# Fitting a helical minibinder to an FCP1 homology domain

How do you cover a protein surface where oily and polar groups sit side by side? Our site, on an FCP1 homology domain-containing protein from Kouleothrix, mixes leucines, prolines and aromatic rings with acidic side chains and exposed backbone, much of it in loops. A binder has to shield the nonpolar patches from water while leaving the polar groups something to hydrogen bond with.

The target sequence, which may be one domain of the protein: MTAGPPLVLDAHRPVLLLDIDGVINVFQCSLARETEVAPYLPAFKLLPGLNDWLAQLDQAYTLVWCSHWGALVNLDAAAAWGLGPRPLIEALPEEDGHPDWKALAARRTFADWAGPVAWVEDAFTPEAHAWAAERLRAGRRTWLVDVRETGLNEEVTQLLLEWAA

The starting design, a minibinder of 67 residues: MSELDEIERLIEEGAPSTPEGSQRIHALMIEFLENNPDASPEQLARFKVLVIAFMAAKKAREAAYGQ

Co-folded model of the target and the binder:
Amino acid sequence: MTAGPPLVLDAHRPVLLLDIDGVINVFQCSLARETEVAPYLPAFKLLPGLNDWLAQLDQAYTLVWCSHWGALVNLDAAAAWGLGPRPLIEALPEEDGHPDWKALAARRTFADWAGPVAWVEDAFTPEAHAWAAERLRAGRRTWLVDVRETGLNEEVTQLLLEWAA
Amino acid sequence: MSELDEIERLIEEGAPSTPEGSQRIHALMIEFLENNPDASPEQLARFKVLVIAFMAAKKAREAAYGQ
């Protein structure tokens, strides 16, 4: 049972893979405030300005969730951030639980996609780097945006908007 | 047996340690939210505890994979 819309790839829009923990749920910065977006979810640590950044990214990218939260994000959390449901990177059973599951699933999902992919994550694995290197050698624009120190913020958002242009 | 009862039972049985168990729990969590738009505050608090436990178990499984 999928809880996200089907992924529809548009040749004129880059794809943005977006994690939640360490990216939107920012524990790296003291300015992030604990926010209860739904009574059934733990509080997320959200930076002021998040909804504006996501709105701008949504205009420039096909947004795809790439998170352990899976379909749970597409209910009240995404709505609180001003988004409707988005497609999800989902693990196959053989990928689930593997430390590289996100990279394995992304490789499979975008195997035939030559368009640009940006991915915002706080803990990239060697498989993610290998995948990105393979795409780049094939001339396919790919950017792994490491936000371990900051999470998603205004500066990263502006760099992503410039990259999409 | 309600979705919350089954989610709790699966977590207690160690189901998050397998791909099949994790996927079943995740599906039940979505079913609970879809089937219970008027869930009581008590049900939502119980669900929240189960979500926290499930997410912790998923992270522990991944951390242990490289051991």
């Amino acid at each position: 049972m999928t809880a996200g819309p089907p992924l529809v790839l548009d040749a004129h829009r880059p794809v943005l893979l977006l994690d939640i923990d360490g990216v939107i749920n920012v524990f790296q910065c003291s300015l992030a405030r604990e926010t209860e977006v739904a009574p059934y979810l733990p509080a997320f640590k959200l930076l002021p300005g998040l909804n504006d950044w996501l709105a701008q990214l949504d205009q420039a990218y096909t947004l795809v969730w790439c998170s352990h939260w899976g379909a749970l994000v597409n209910l009240d959390a995404a709505a609180a951030w001003g988004l409707g449901p988005r497609p999800l990177i989902e693990a196959l059973p053989e990928e689930d639980g593997h430390p590289d599951w996100k990279a394995l699933a992304a490789r499979r999902t975008f195997a035939d996609w030559a368009g640009p992919v940006a991915w915002v994550e706080d803990a990239f694995t060697p498989e993610a780097h290998a995948w990105a290197a393979e795409r780049l050698r094939a001339g396919r624009r790919t950017w792994l945006v490491d936000v371990r120190e900051t999470g998603l913020n205004e500066e990263v958002t502006q760099l992503l908007l410039e990259w999409a242009a | 047996m309600s979705e919350l009862d089954e989610i709790e039972r699966l977590i207690e049985e160690g189901a998050p340690s397998t791909p099949e168990g994790s996927q079943r729990i995740h599906a039940l969590m979505i079913e609970f939210l879809e089937n219970n738009p008027d869930a009581s505050p008590e049900q939502l608090a119980r669900f929240k505890v189960l979500v926290i436990a499930f997410m912790a178990a998923k992270k522990a499984r991944e951390a242990a994979y490289g051991q």

Each candidate is an edit to the current lead, the best design so far. All structures and outcomes here are computed by comparing predicted complexes, and none is measured.

## 1. Candidate L44I

L44I likely favors complex formation, according to the prediction. Leu44, in the binder's third helix, rests against the target's Pro39 and Tyr40, and isoleucine touches the same residues. The edit moves the side chain's branch point closer to the backbone, but the contacts do not explain the gain. This candidate becomes the current lead.

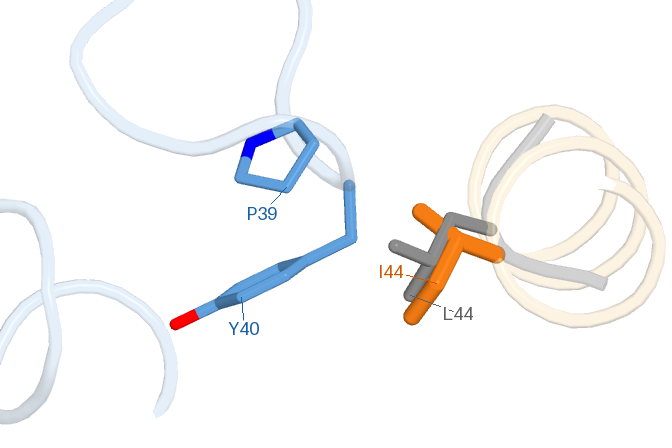
L44I beside target Pro39 and Tyr40, with the old side chain in gray, the new one in orange and target residues in blue. Throughout, dashed lines are the polar contacts of just the one model drawn; only those that persist from model to model count as bonds in the text.

## 2. Candidate E62N

Versus the current lead, E62N is predicted to bind far worse. Glu62, in the binder's third helix, hydrogen bonds to the target's His68 and Trp101 and also lies against His68. Asparagine keeps only the hydrogen bond to His68. Shorter and uncharged, it probably cannot span the two rings, and new contacts from binder Arg61 and Tyr65 to target Gly97 do not compensate. Glu62 stays.

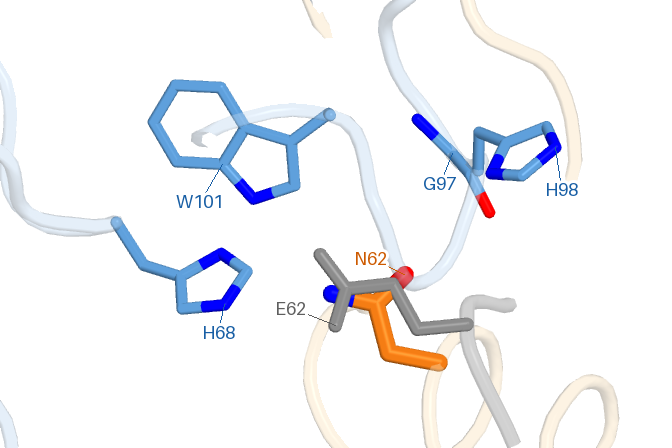
E62N with target His68, Gly97, His98 and Trp101.

## 3. Candidate S17R

When introduced into this binder, S17R has essentially no effect on predicted binding. Ser17 sits in a binder loop, and neither it nor the much longer arginine makes lasting contact with the target. Elsewhere, binder Gln23 loses touch with target Pro93, at no apparent cost. The edit is not kept.

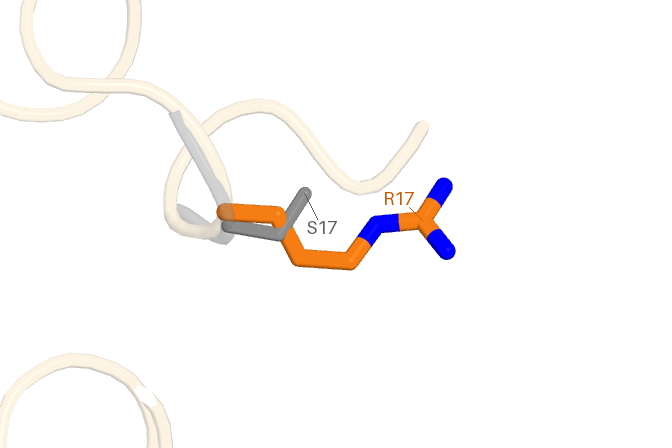
S17R, with no target residue close enough to be drawn.

## 4. Candidate F47L

F47L yields a binder that is expected to grip the target more firmly than the current lead does. Phe47, in the binder's third helix, leans on the target's Tyr40, and so does leucine, while binder Gln23 loses its contact with target Pro93. A smaller, more pliable side chain may settle against the tyrosine more easily, though the contacts alone do not show why it helps. The lead now carries L44I and F47L.

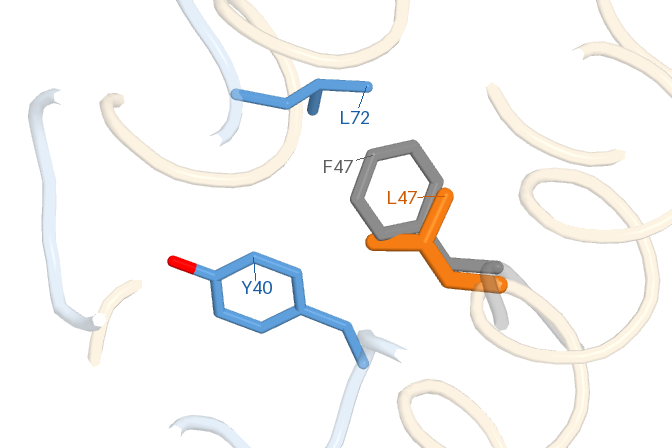
F47L with target Tyr40 and Leu72.

## 5. Candidate Y65H

If we introduce Y65H, the prediction is looser binding. Tyr65, in the loop at the binder's end, lies against the target's His98 and Pro99. Histidine keeps both neighbors, but its smaller, more polar ring may cover them less well. Binder Arg61 also stops nestling against target Asp96, and binder His26 shifts its hydrogen bond from the backbone of target Ala71 to that of Trp69. The lead keeps Tyr65.

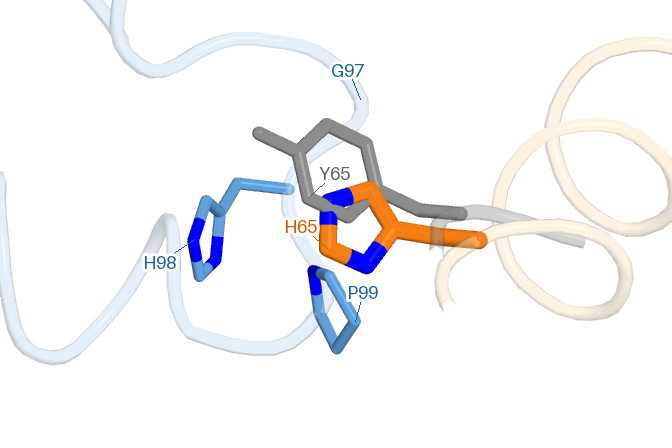
Y65H with target Gly97, His98 and Pro99.

## 6. Candidate K58H

K58H likely disfavors complex formation, as modelled. Lys58 reaches from the binder's third helix to hydrogen bond with the backbone of target His68. Histidine instead rests on His68 and bonds to its side chain. Binder Gln23 gains a hydrogen bond to the backbone of target Ala91, and binder His26 again trades target Ala71 for Trp69. The backbone bond from the long, flexible lysine may be worth more than these replacements. Lys58 stays.

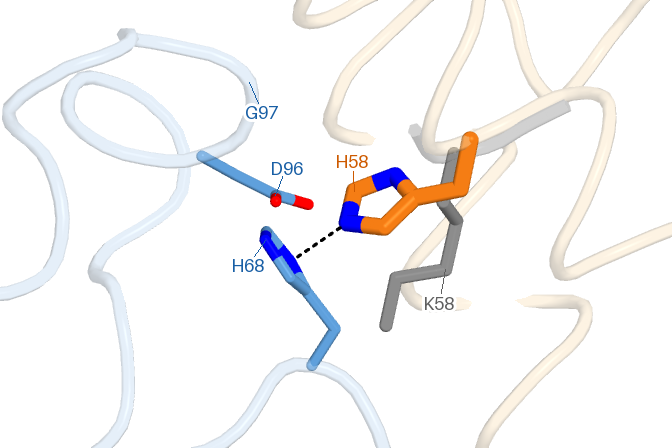
K58H with target His68, Asp96 and Gly97.

## 7. Candidate K48E

Compared with the current lead, K48E is computed to bind worse. Lys48, in the binder's third helix, forms a salt bridge with the target's Glu36 and lies along Tyr40 and Leu41. Glutamate preserves that packing but loses the salt bridge. Placing a negative charge near the acidic Glu36 plausibly contributes to the loss, and the edit is dropped.

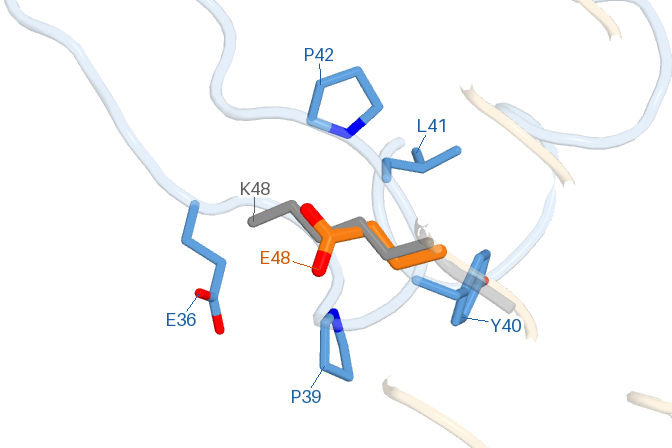
K48E with target Glu36, Tyr40 and Leu41.

## 8. Candidate I44L

Introduced into this binder, I44L improves predicted binding to the target. Binder Ile44 touches target Pro39 and Tyr40, whereas the restored leucine touches only Pro39, and binder Ala27 picks up a contact with target Met1. These changes do not clearly explain the gain.

The edit undoes the first one, but in a new setting: binder position 47, a helical turn away, now holds leucine instead of phenylalanine. The preference at 44 may therefore depend on its neighbor. This candidate becomes the lead, with F47L retained.

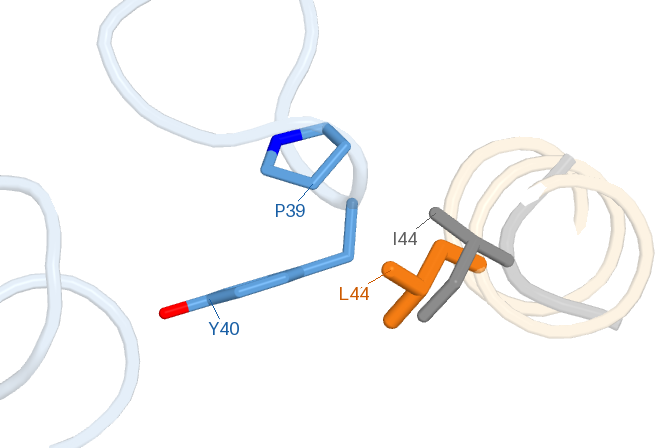
I44L with target Pro39 and Tyr40.

## 9. Candidate I30V

I30V yields a binder predicted to grip the target about as firmly as the current lead. Ile30, in the binder's second helix, sits against the target's Ala71 and Leu72. Valine, one carbon smaller, reaches only Ala71, while binder Gln23 gains a hydrogen bond to the backbone of target Ala91. These changes may be minor, or they may cancel. Ile30 stays.

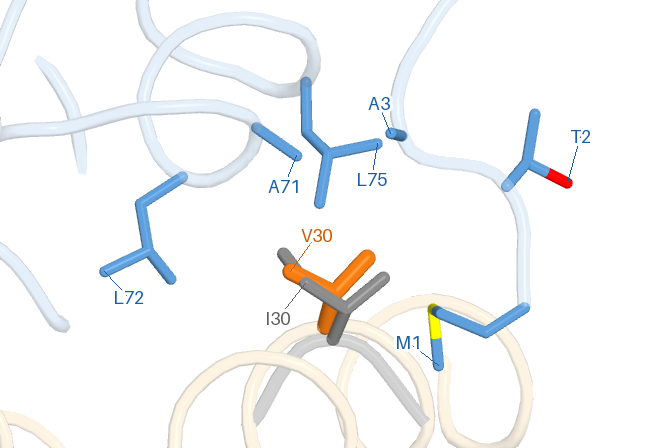
I30V with target Ala71, Leu72 and Leu75.

## 10. Candidate M55I

If we introduce M55I, modelled binding holds steady. Met55, in the binder's third helix, lies across the target's His68 and Trp69, and the shorter isoleucine keeps only Trp69. Nearby residues may take up the slack, since binder Val51, Lys59 and Glu62 gain packing against target Leu72, His68 and Trp101, respectively. The lead keeps Met55.

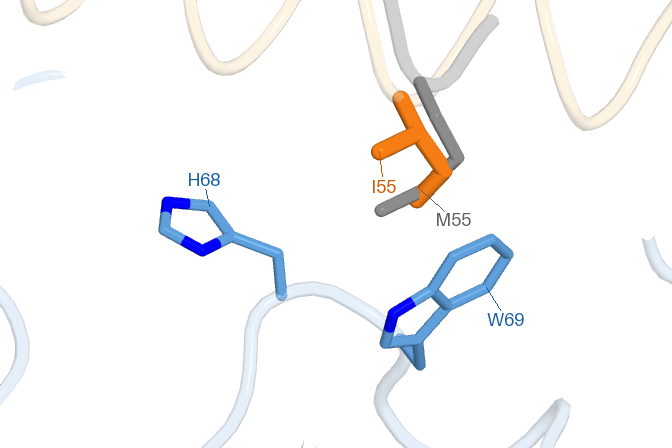
M55I with target His68 and Trp69.

## 11. Candidate V51I

V51I likely leaves complex formation about unchanged in the prediction. Val51, in the binder's third helix, touches the target's Trp69, while isoleucine meets Tyr40 and Leu72 instead. This looks like an even exchange of nonpolar surfaces, and Val51 stays.

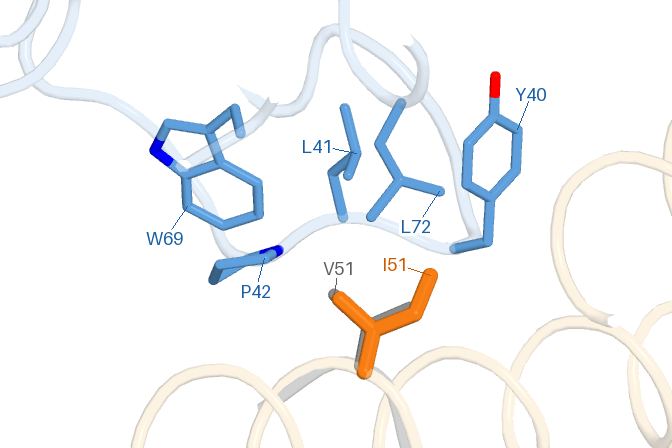
V51I with target Tyr40, Trp69 and Leu72.

## 12. Candidate K48R

Versus the current lead, K48R is expected to bind about equally well. Arginine gives up the salt bridge from binder Lys48 to target Glu36. It still lies along the target's Tyr40 and Leu41, and it adds contact with Pro39 and a hydrogen bond to the Leu41 backbone. The salt bridge thus seems replaceable when a long, positive side chain finds other partners. The lead keeps lysine.

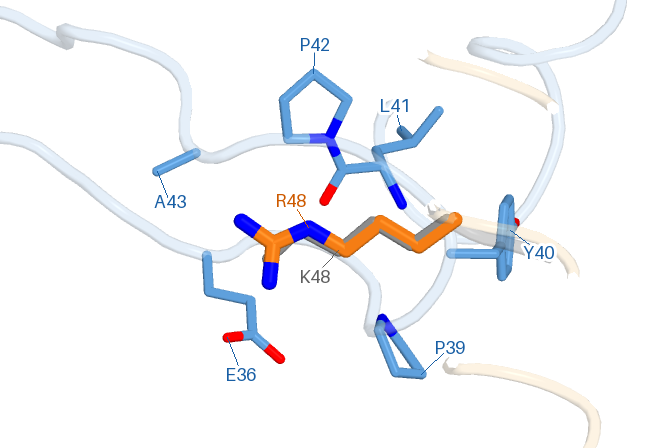
K48R with target Glu36, Pro39, Tyr40 and Leu41.

## 13. Candidate L33W

When introduced into this binder, L33W severely impairs predicted binding. Leu33, in the binder's second helix, fits against the target's Tyr40 and Leu75. Tryptophan keeps both contacts and adds hydrogen bonds to target Tyr40 and Asp76, but binder Ile30 loses contact with target Leu72. The bulky ring may disturb the surrounding fit by more than its hydrogen bonds repay. Leu33 stays.

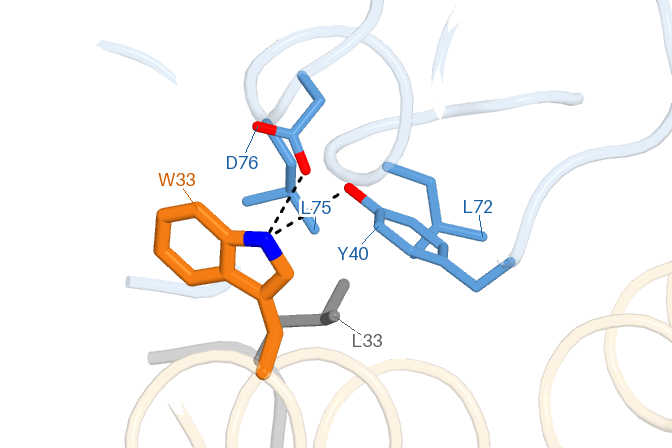
L33W with target Tyr40, Leu72, Leu75 and Asp76.

## 14. Candidate K48S

K48S yields a binder computed to grip the target far less firmly than the current lead. Serine at binder position 48 still touches target Tyr40, but loses both Leu41 and the salt bridge to Glu36. Binder Leu44 regains contact with Tyr40, without rescuing the design. Since even glutamate carried a smaller penalty, albeit on an earlier lead, length probably matters here as well as charge. Lys48 stays.

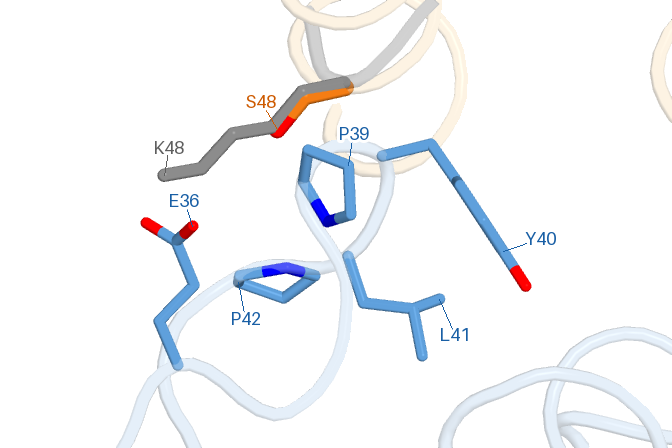
K48S with target Glu36, Tyr40 and Leu41.

## 15. Candidate M29G

If we introduce M29G, we can expect much looser binding. Met29, in the binder's second helix, presses against the target's Leu72. Glycine has no side chain to offer, and binder His26 also loses contact with target Gly70. The cost probably reflects lost nonpolar packing, perhaps together with glycine's tendency to destabilize helices. The edit is dropped.

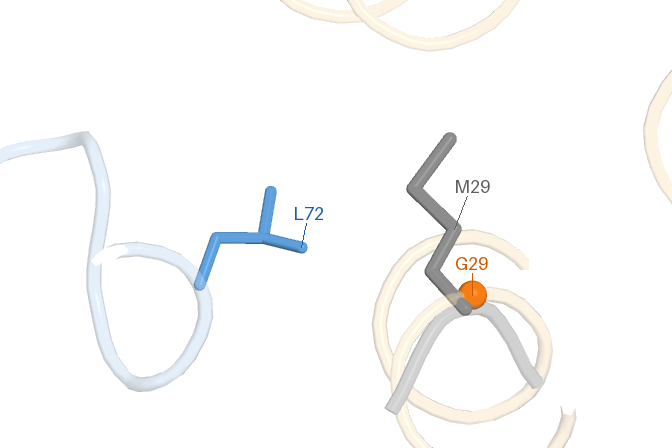
M29G with target Leu72.

## 16. Candidate P19K

P19K is predicted to strongly disfavor complex formation. Pro19, early in the binder's second helix, rests on the target's Pro93 and Asp96. Lysine keeps only Pro93 and, despite its charge, forms no salt bridge with Asp96. Binder Leu44 gains contact with target Tyr40, but a flexible, charged chain seems a poor substitute for the proline ring. Pro19 stays.

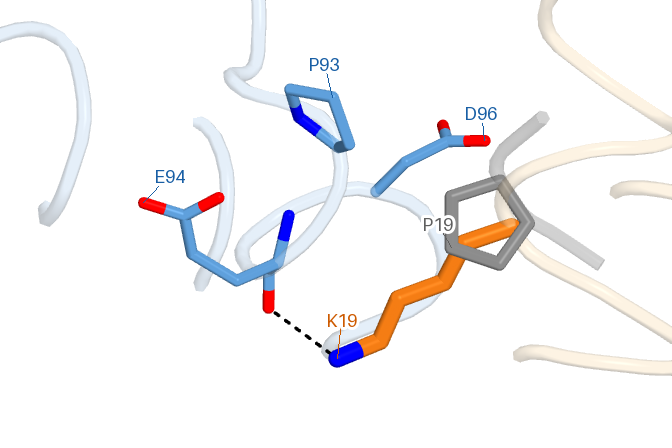
P19K with target Pro93, Glu94 and Asp96.

## 17. Candidate P19Y

Versus the current lead, P19Y binds about equally well in the prediction. Like binder Pro19, tyrosine covers the target's Pro93 and Asp96, and it extends to Leu92. Binder Leu44 and Arg61 also gain contacts with target Tyr40 and Gly97, respectively. Set beside the lysine result, this suggests that a ring covering the patch matters more than proline itself. The lead is unchanged.

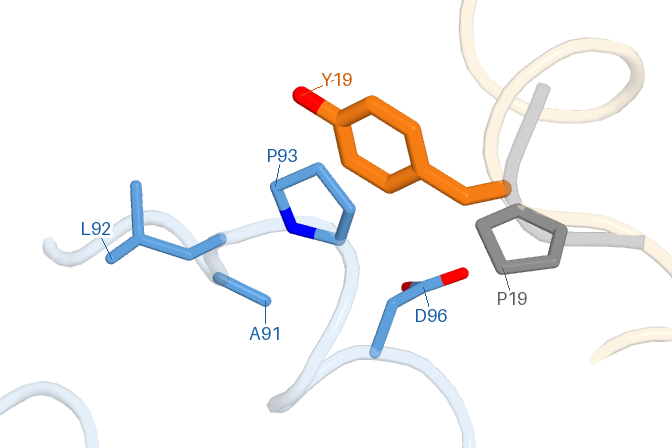
P19Y with target Leu92, Pro93 and Asp96.

## The resulting design

The best design overall is candidate 8: MSELDEIERLIEEGAPSTPEGSQRIHALMIEFLENNPDASPEQLARLKVLVIAFMAAKKAREAAYGQ

Because position 44 returns to leucine, it differs from the start only by F47L. It is predicted to bind far better than the starting design, and its interface is modelled with confidence.

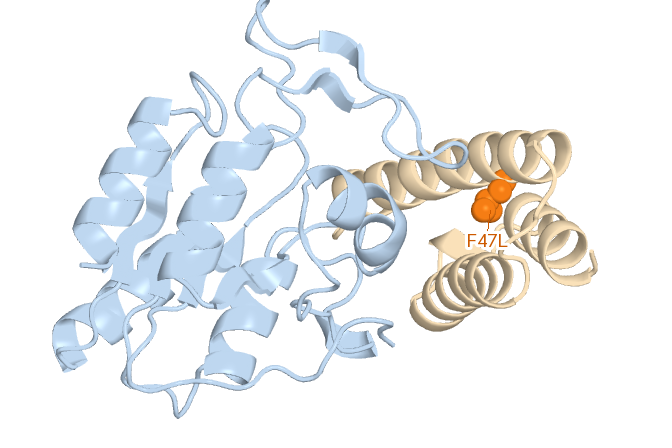
The whole final complex, with the target in pale blue, the binder in pale orange and the F47L side chain as orange spheres.

## What this target wants from a binder

The predictions favor a core of medium-sized nonpolar side chains. Binder Met29, Ile30 and Leu33 cover the target's Ala71, Leu72 and Leu75, while binder Leu44 and Leu47 meet target Pro39 and Tyr40. Leucine is preferred to phenylalanine at 47 and, with that in place, to isoleucine at 44. Binder positions 30, 51 and 55 tolerate the conservative nonpolar swaps tried.

Around that core, they favor polar side chains with reach. These are lysine or arginine at binder position 48 along target Tyr40 and Leu41, lysine at 58 for the backbone of target His68, and glutamate at 62 to link target His68 and Trp101. Binder His26 bonds to the target backbone and binder Arg61 pairs with target Asp96, though neither is tested by an edit. Rings suit the target's stretch from Pro93 to Pro99, with proline or tyrosine at binder position 19 and tyrosine at 65.

The binder edits that the predictions penalize most are glycine at 29, tryptophan at 33, serine at 48, asparagine at 62 and lysine at 19. Glutamate at 48 and histidine at 58 or 65 cost less, but are also disfavored. On this surface, a side chain of suitable length and shape appears to count for more than an added hydrogen bond.